User: The surface this binder covers is a largely helical patch, rich in aromatic side chains, on an S1 motif domain-containing protein from Pseudanabaena sp. PCC 7367.

Target: MQVAERMAIALAKTDADPNELKKTIAYLRAFADRPGAGQLYFDYLATLAKQGDKIGHSKRTRTYLQNIEVVCREFLLDYQDDVTALLQILGWAARLTRYYAEATPIEELQEMAATELRSEREEAIAAITSQHEFQVGELLDAVVTGLGKGNKVTFEILGTVRLTEKEPKHAKKLTEGQAVKVSVVALREDGSLRKVKYVP

Starting minibinder, 73 residues: NNSSSSLSKEEQEEIVEALTAIFRDYLPDVPKTPESKQHLIEFFEELLKLFGGISPEIADEFIEKLKAIVDSQ

A model of the two together, with the target as the first chain:
Amino acid sequence: MQVAERMAIALAKTDADPNELKKTIAYLRAFADRPGAGQLYFDYLATLAKQGDKIGHSKRTRTYLQNIEVVCREFLLDYQDDVTALLQILGWAARLTRYYAEATPIEELQEMAATELRSEREEAIAAITSQHEFQVGELLDAVVTGLGKGNKVTFEILGTVRLTEKEPKHAKKLTEGQAVKVSVVALREDGSLRKVKYVP
Amino acid sequence: NNSSSSLSKEEQEEIVEALTAIFRDYLPDVPKTPESKQHLIEFFEELLKLFGGISPEIADEFIEKLKAIVDSQ
Repeated sequence: MQVAERMAIALAKTDADPNELKKTIAYLRAFADRPGAGQLYFDYLATLAKQGDKIGHSKRTRTYLQNIEVVCREFLLDYQDDVTALLQILGWAARLTRYYAEATPIEELQEMAATELRSEREEAIAAITSQHEFQVGELLDAVVTGLGKGNKVTFEILGTVRLTEKEPKHAKKLTEGQAVKVSVVALREDGSLRKVKYVP
Repeated sequence: NNSSSSLSKEEQEEIVEALTAIFRDYLPDVPKTPESKQHLIEFFEELLKLFGGISPEIADEFIEKLKAIVDSQ
């Protein structure tokens, strides 16, 4: 349920037609009993995003299909091997997308999406902070989860704490998914992490 | 397409049957022009290729079936 609601908010903020999402679900359902059905579904979405403008009524249809592909990849890739979960989540997402698109202004949907992500992150950070006392200079295991413009690198520490730092000397040498060590540079007043730096 | 991991003829026919049913559901939603109907056929040809191991005979039969459906409109 929670995943389906997050997907629906993301889709609705682009003014997507929920009937396009429902058509993709029919494809998944038709091949649900085959080995690798989840991968087939994502391959289908990629093909649809590339060619959808040729079979749609407008350029707007292409944007919808591209957004569907991006959102499905973001929220559902981890369920690729669980077709039952995929079908349940997609079914609810299609219903909720129609509800949010018809009932909720786009500006409010964007605010809801940002608030929901912030709330989940705040809960996860609070749990980690209560379990671990950090010290300045402490070495921590981290994973690179993002590489941004301006030599920005996002580190995920203890599985949930994410910090983005500028690493002008090292950003180009790091790759997403790479296991690294970081050192604690600063703490907030409550003892949570405020700033870290990459340790080569 | 005769490796031990290739699709049986029965499996290929099941895939074609499922794609044909999806095509019938899609066809009313595309623009009513010969160009858009041809593009839909080409899209479904690409979908068939995603499965790998479909024999050329079955692929040709699939395309002719789709053309017949379009012509029956």

How do they meet?

Advisor: Every structure and binding outcome here is computed, not measured. The binder's first helix lies against target Tyr27 and Phe31, and its second runs along target Tyr44, Thr47 and Ile55. Each round tests binder substitutions against the reference, the best design so far.

User: I'm curious whether L40G+E46K+L47A holds the target more firmly than the start.

Advisor: No, far less firmly, by prediction. Binder Gly40 nearly loses target Ile55, and Ala47 loses target Thr47, though its backbone hydrogen-bonds to target Tyr27. Lys46 settles against target Thr47 and Gln51, but probably cannot offset removing two hydrophobic leucines.

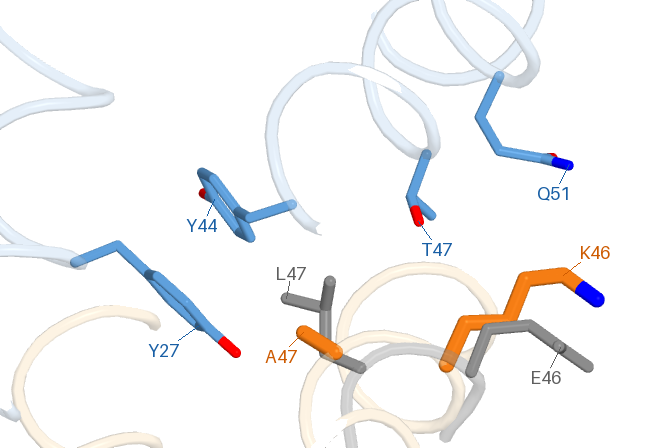
L47A and E46K near target Tyr27, Tyr44, Thr47 and Gln51, with old side chains gray, new ones orange and target residues blue. The close-ups each come from a single predicted structure, whose polar contacts are dashed; some don't hold up in repeat predictions, and the text doesn't count them.

User: With H39N+F51H, would the binder grip harder?

Advisor: No, the predicted grip is about the same. Binder Asn39 still touches target Lys54 but loses the backbone hydrogen bond. Binder His51 gives up target Arg34 while keeping target Phe31 and Leu40, so a polar ring seems tolerable here.

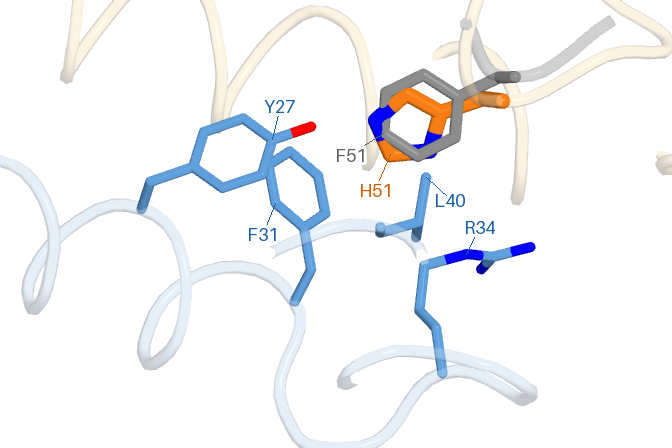
F51H beside target Tyr27, Phe31, Arg34 and Leu40.

User: Can V30I+H39N+F51H out-bind the reference?

Advisor: No, it ties in the predictions. Binder Ile30 only grazes target Ile55, which valine rested against, while Asn39 now makes the bond to target Lys54. Binder His51 sits as in the previous round. The start remains the reference.

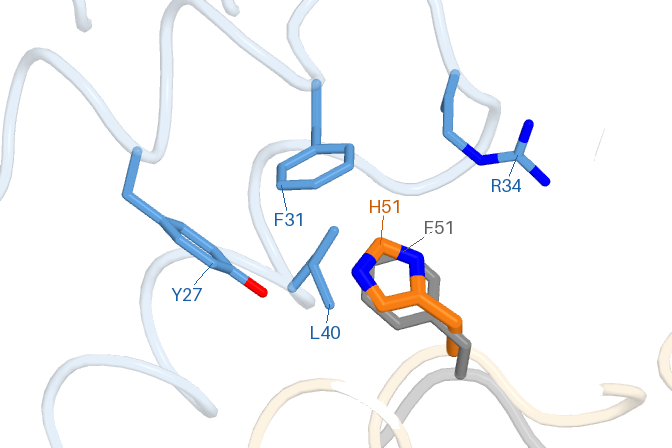
F51H with target Tyr27, Phe31, Arg34 and Leu40.

User: Does S36G+L40F+F51Y improve binding?

Advisor: No, it is a large predicted regression. No reliable complex emerges, so there are no new contacts to read. Glycine may loosen the binder's second helix, or the larger side chains may crowd target Ile55 and Phe31.

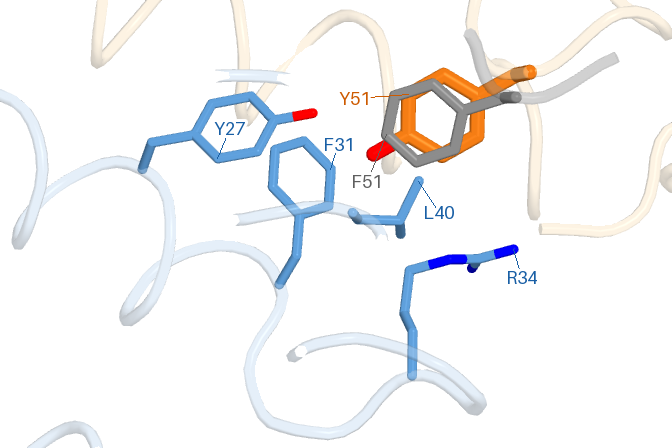
F51Y near target Tyr27, Phe31, Arg34 and Leu40.

User: Is it true that D29Q+L50F+F51L leaves binding unaffected?

Advisor: No, predicted binding drops sharply, and the binder's placement is again uncertain. Binder Gln29 lacks the charge for aspartate's salt bridge to target Lys23, Phe50 adds bulk near target Asp43, and Leu51 removes a ring beside target Phe31. Any could contribute.

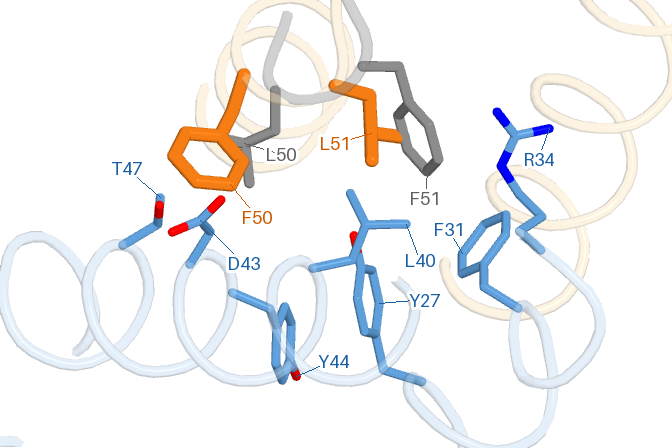
F51L and L50F laid onto the earlier pose, near target Tyr27, Phe31, Arg34, Leu40, Asp43 and Tyr44.

User: I wonder whether I22H+F51H binds more firmly.

Advisor: Yes, more firmly in the predictions, making it the new reference. Binder His22 lies against target Tyr27 as isoleucine did, and His51 keeps target Phe31 and Leu40. The earlier ties with F51H hint that His22 matters, but neither is tested alone, and the contacts don't explain the gain.

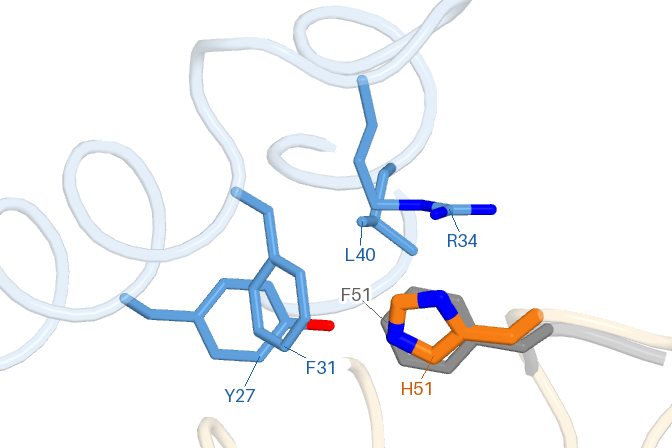
F51H amid target Tyr27, Phe31, Arg34 and Leu40.

User: Would L7I+H39Q+F43Y strengthen the hold?

Advisor: No, the modelled hold is much weaker. Binder Tyr43 loses phenylalanine's contacts with target Tyr44 and Gln51, perhaps because its hydroxyl fits poorly in that snug site. Binder Gln39 keeps target Lys54, while Ile7 loses a marginal touch on target Arg34.

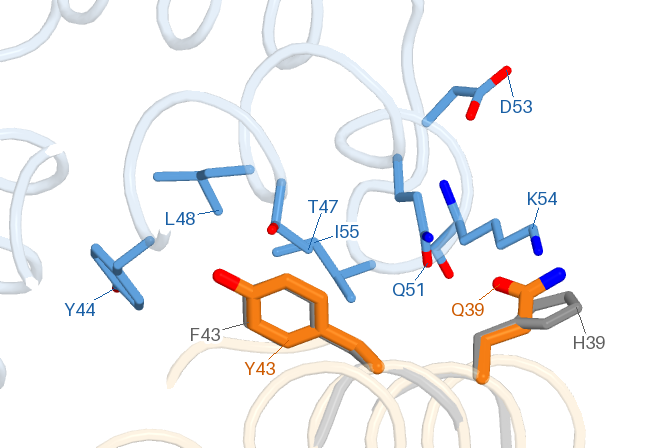
F43Y and H39Q, with the old binder laid onto the new pose, near target Tyr44, Thr47, Leu48, Gln51, Lys54 and Ile55.

User: Can L19M+L47M beat the reference?

Advisor: No, it is predicted to fall short. Binder Met19 keeps target Phe31, and Met47 adds target Tyr27 to leucine's partners, Tyr44 and Thr47. The contacts don't explain the loss, though flexible methionines may cost more to fix in place.

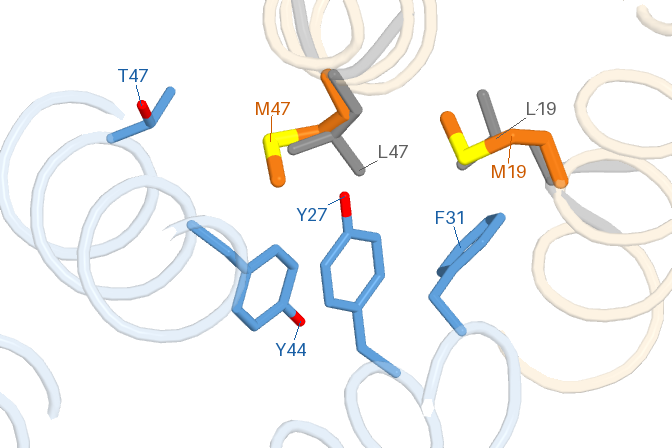
L47M and L19M beside target Tyr27, Phe31, Tyr44 and Thr47.

User: Is A18Y+L40V+L47A an improvement?

Advisor: No, predicted binding regresses badly. Binder Tyr18 adds target Ala30 and Val40 keeps target Ile55, but Ala47 loses target Thr47, and His22 leaves target Tyr27. Both L47A variants fare poorly, suggesting that alanine underfills this site, although other substitutions accompany it.

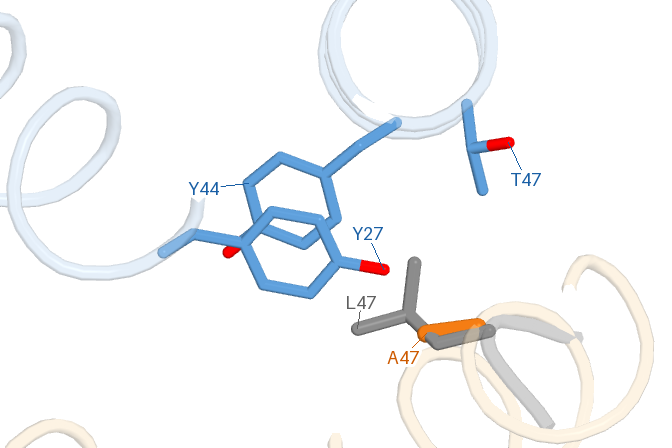
L47A near target Tyr27, Tyr44 and Thr47.

User: Would H22N+P31D+E42R leave binding unchanged?

Advisor: No, it is expected to fall steeply. Binder Asn22, lacking a ring, only brushes target Tyr27. Binder Asp31 trades proline's packing on target Gly56 and His57 for a hydrogen bond to the latter, and Arg42 finds no lasting partner. Binder Asp29 also ends up near target Glu20, where like charges may repel.

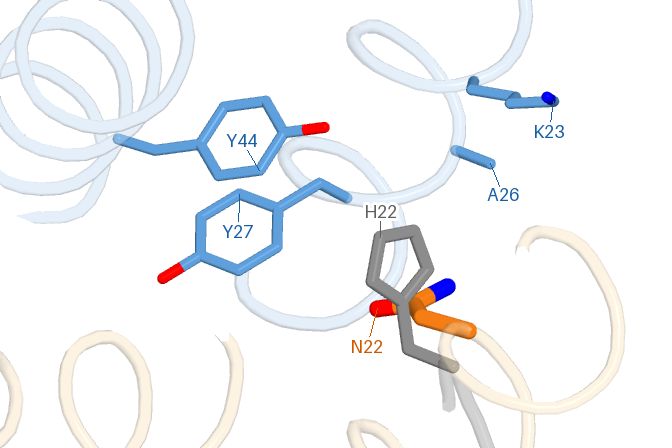
H22N near target Lys23, Ala26, Tyr27 and Tyr44.

User: Does Y26M+E45Q+L50Q bind the target more firmly?

Advisor: Yes, it is predicted to, and it becomes the reference. Binder Gln50 stays against target Asp43 and adds a hydrogen bond to target Thr47, plausibly suiting this polar edge better than leucine. Binder Met26 touches the target more lightly than tyrosine, and Gln45 stays clear. Binder Leu19, Leu47 and His51 also engage target Tyr27, so the credit may be shared.

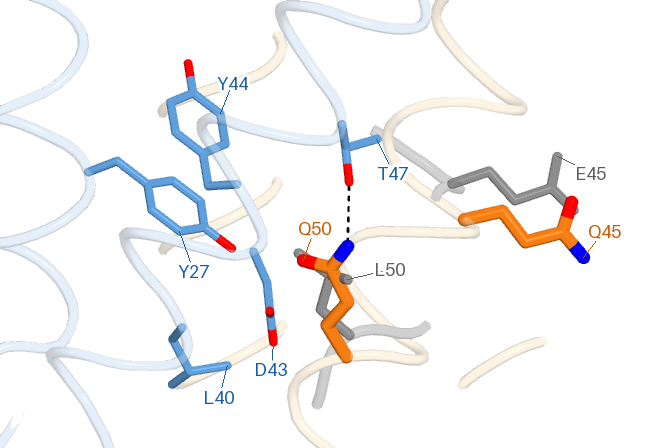
L50Q and E45Q with target Tyr27, Leu40, Asp43, Tyr44 and Thr47.

User: With L7K+T20I+D25L, would the binder hold on tighter?

Advisor: Yes, the predicted hold tightens, and this becomes the reference. Binder Leu25 rests on target Lys23, whose long carbon chain can suit a hydrophobic neighbor, whereas aspartate had no steady contact. Binder Ile20 stays off the target. Binder Lys7 brings a like charge near target Arg34, but binder Glu11 gains a salt bridge to that arginine, perhaps compensating.

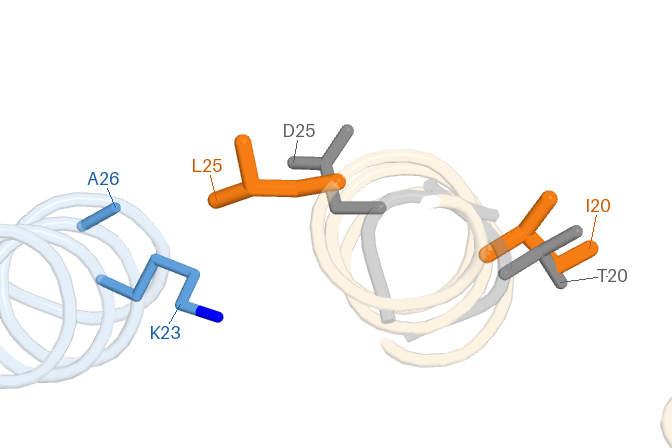
D25L and T20I with target Lys23 and Ala26.

User: Can P31K+F43Y+L47W outdo the reference?

Advisor: No, it falls far short in the predictions, with no dependable placement. Binder Tyr43 and Trp47 may overfill the space around target Tyr44, while Lys31 replaces the rigid proline that lay against target Gly56.

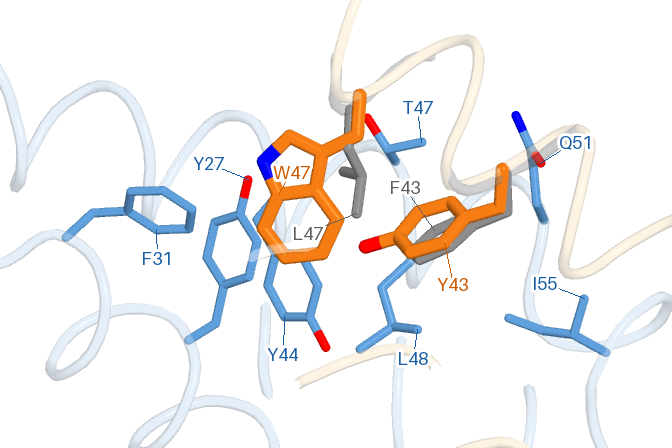
F43Y and L47W laid onto the earlier pose, near target Tyr27, Phe31, Tyr44, Thr47, Leu48, Gln51 and Ile55.

User: Does L25F+S36I improve on the reference?

Advisor: No, computed binding is neither better nor worse. Binder Phe25 adds target Ala26 to Lys23, and Ile36 nestles against target Ile55 and Gly56, where serine hardly reached. Binder His22 loses packing on target Tyr44, possibly cancelling those gains. The reference stays.

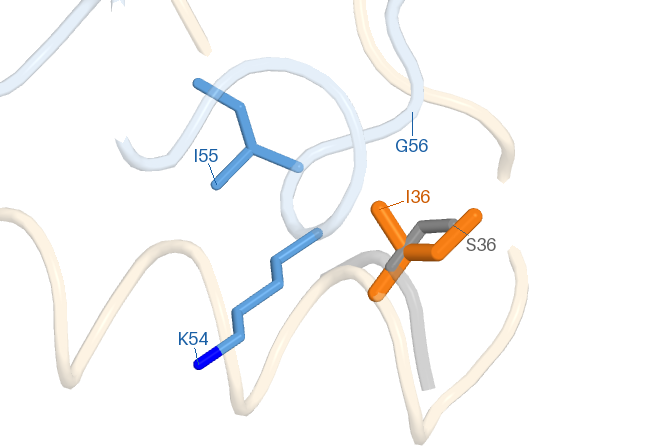
S36I beside target Lys54, Ile55 and Gly56.

User: Is it true that H22L+Q50L makes no difference?

Advisor: No, predicted binding drops greatly. Binder Leu22 touches target Ala26, Tyr27 and Ala30 but loses histidine's packing and hydrogen bond with target Tyr44. Binder Leu50 cannot hydrogen-bond to target Thr47, and Leu19 and Leu47 both leave target Tyr27. The polar pair appears valuable, though their shares are unresolved.

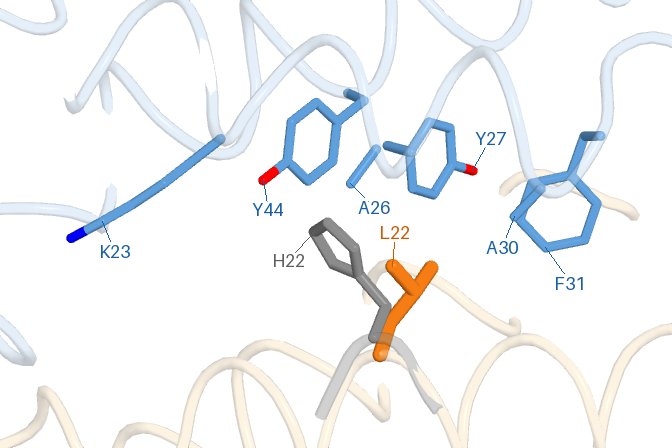
H22L among target Lys23, Ala26, Tyr27, Ala30, Phe31 and Tyr44.

User: Which design comes out best, and what does this target want?

Advisor: The best carries L7K+T20I+I22H+D25L+Y26M+E45Q+L50Q+F51H. It is predicted to bind far better than the start, with a confidently modelled interface.

Its sequence: NNSSSSKSKEEQEEIVEALIAHFRLMLPDVPKTPESKQHLIEFFQELLKQHGGISPEIADEFIEKLKAIVDSQ

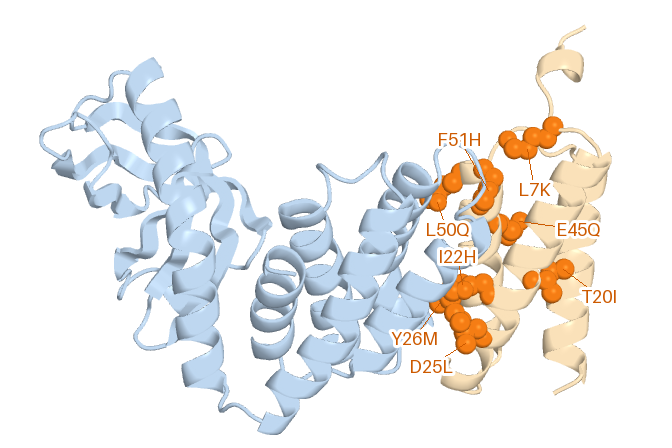
The whole final complex, target pale blue and binder pale orange, with side chains that differ from the start as orange spheres.

The predictions favor a closely fitted hydrophobic core: binder Phe43 against target Tyr44 and Leu48, and binder leucines at 19, 40 and 47 against target Phe31, Ile55 and Tyr27. Around it they favor hydrogen-bonding side chains, with binder His22, Gln50 and His51 reaching target Tyr44, Thr47 and Tyr27, respectively. At the edges, binder Glu11 and Asp29 pair with target Arg34 and Lys23, and binder position 25 accepts leucine or phenylalanine.

They argue against replacing binder Leu40, Leu47 or Pro31, adding a hydroxyl to Phe43, or giving up His22 and Gln50. Since substitutions always come in groups, each of these preferences is an inference.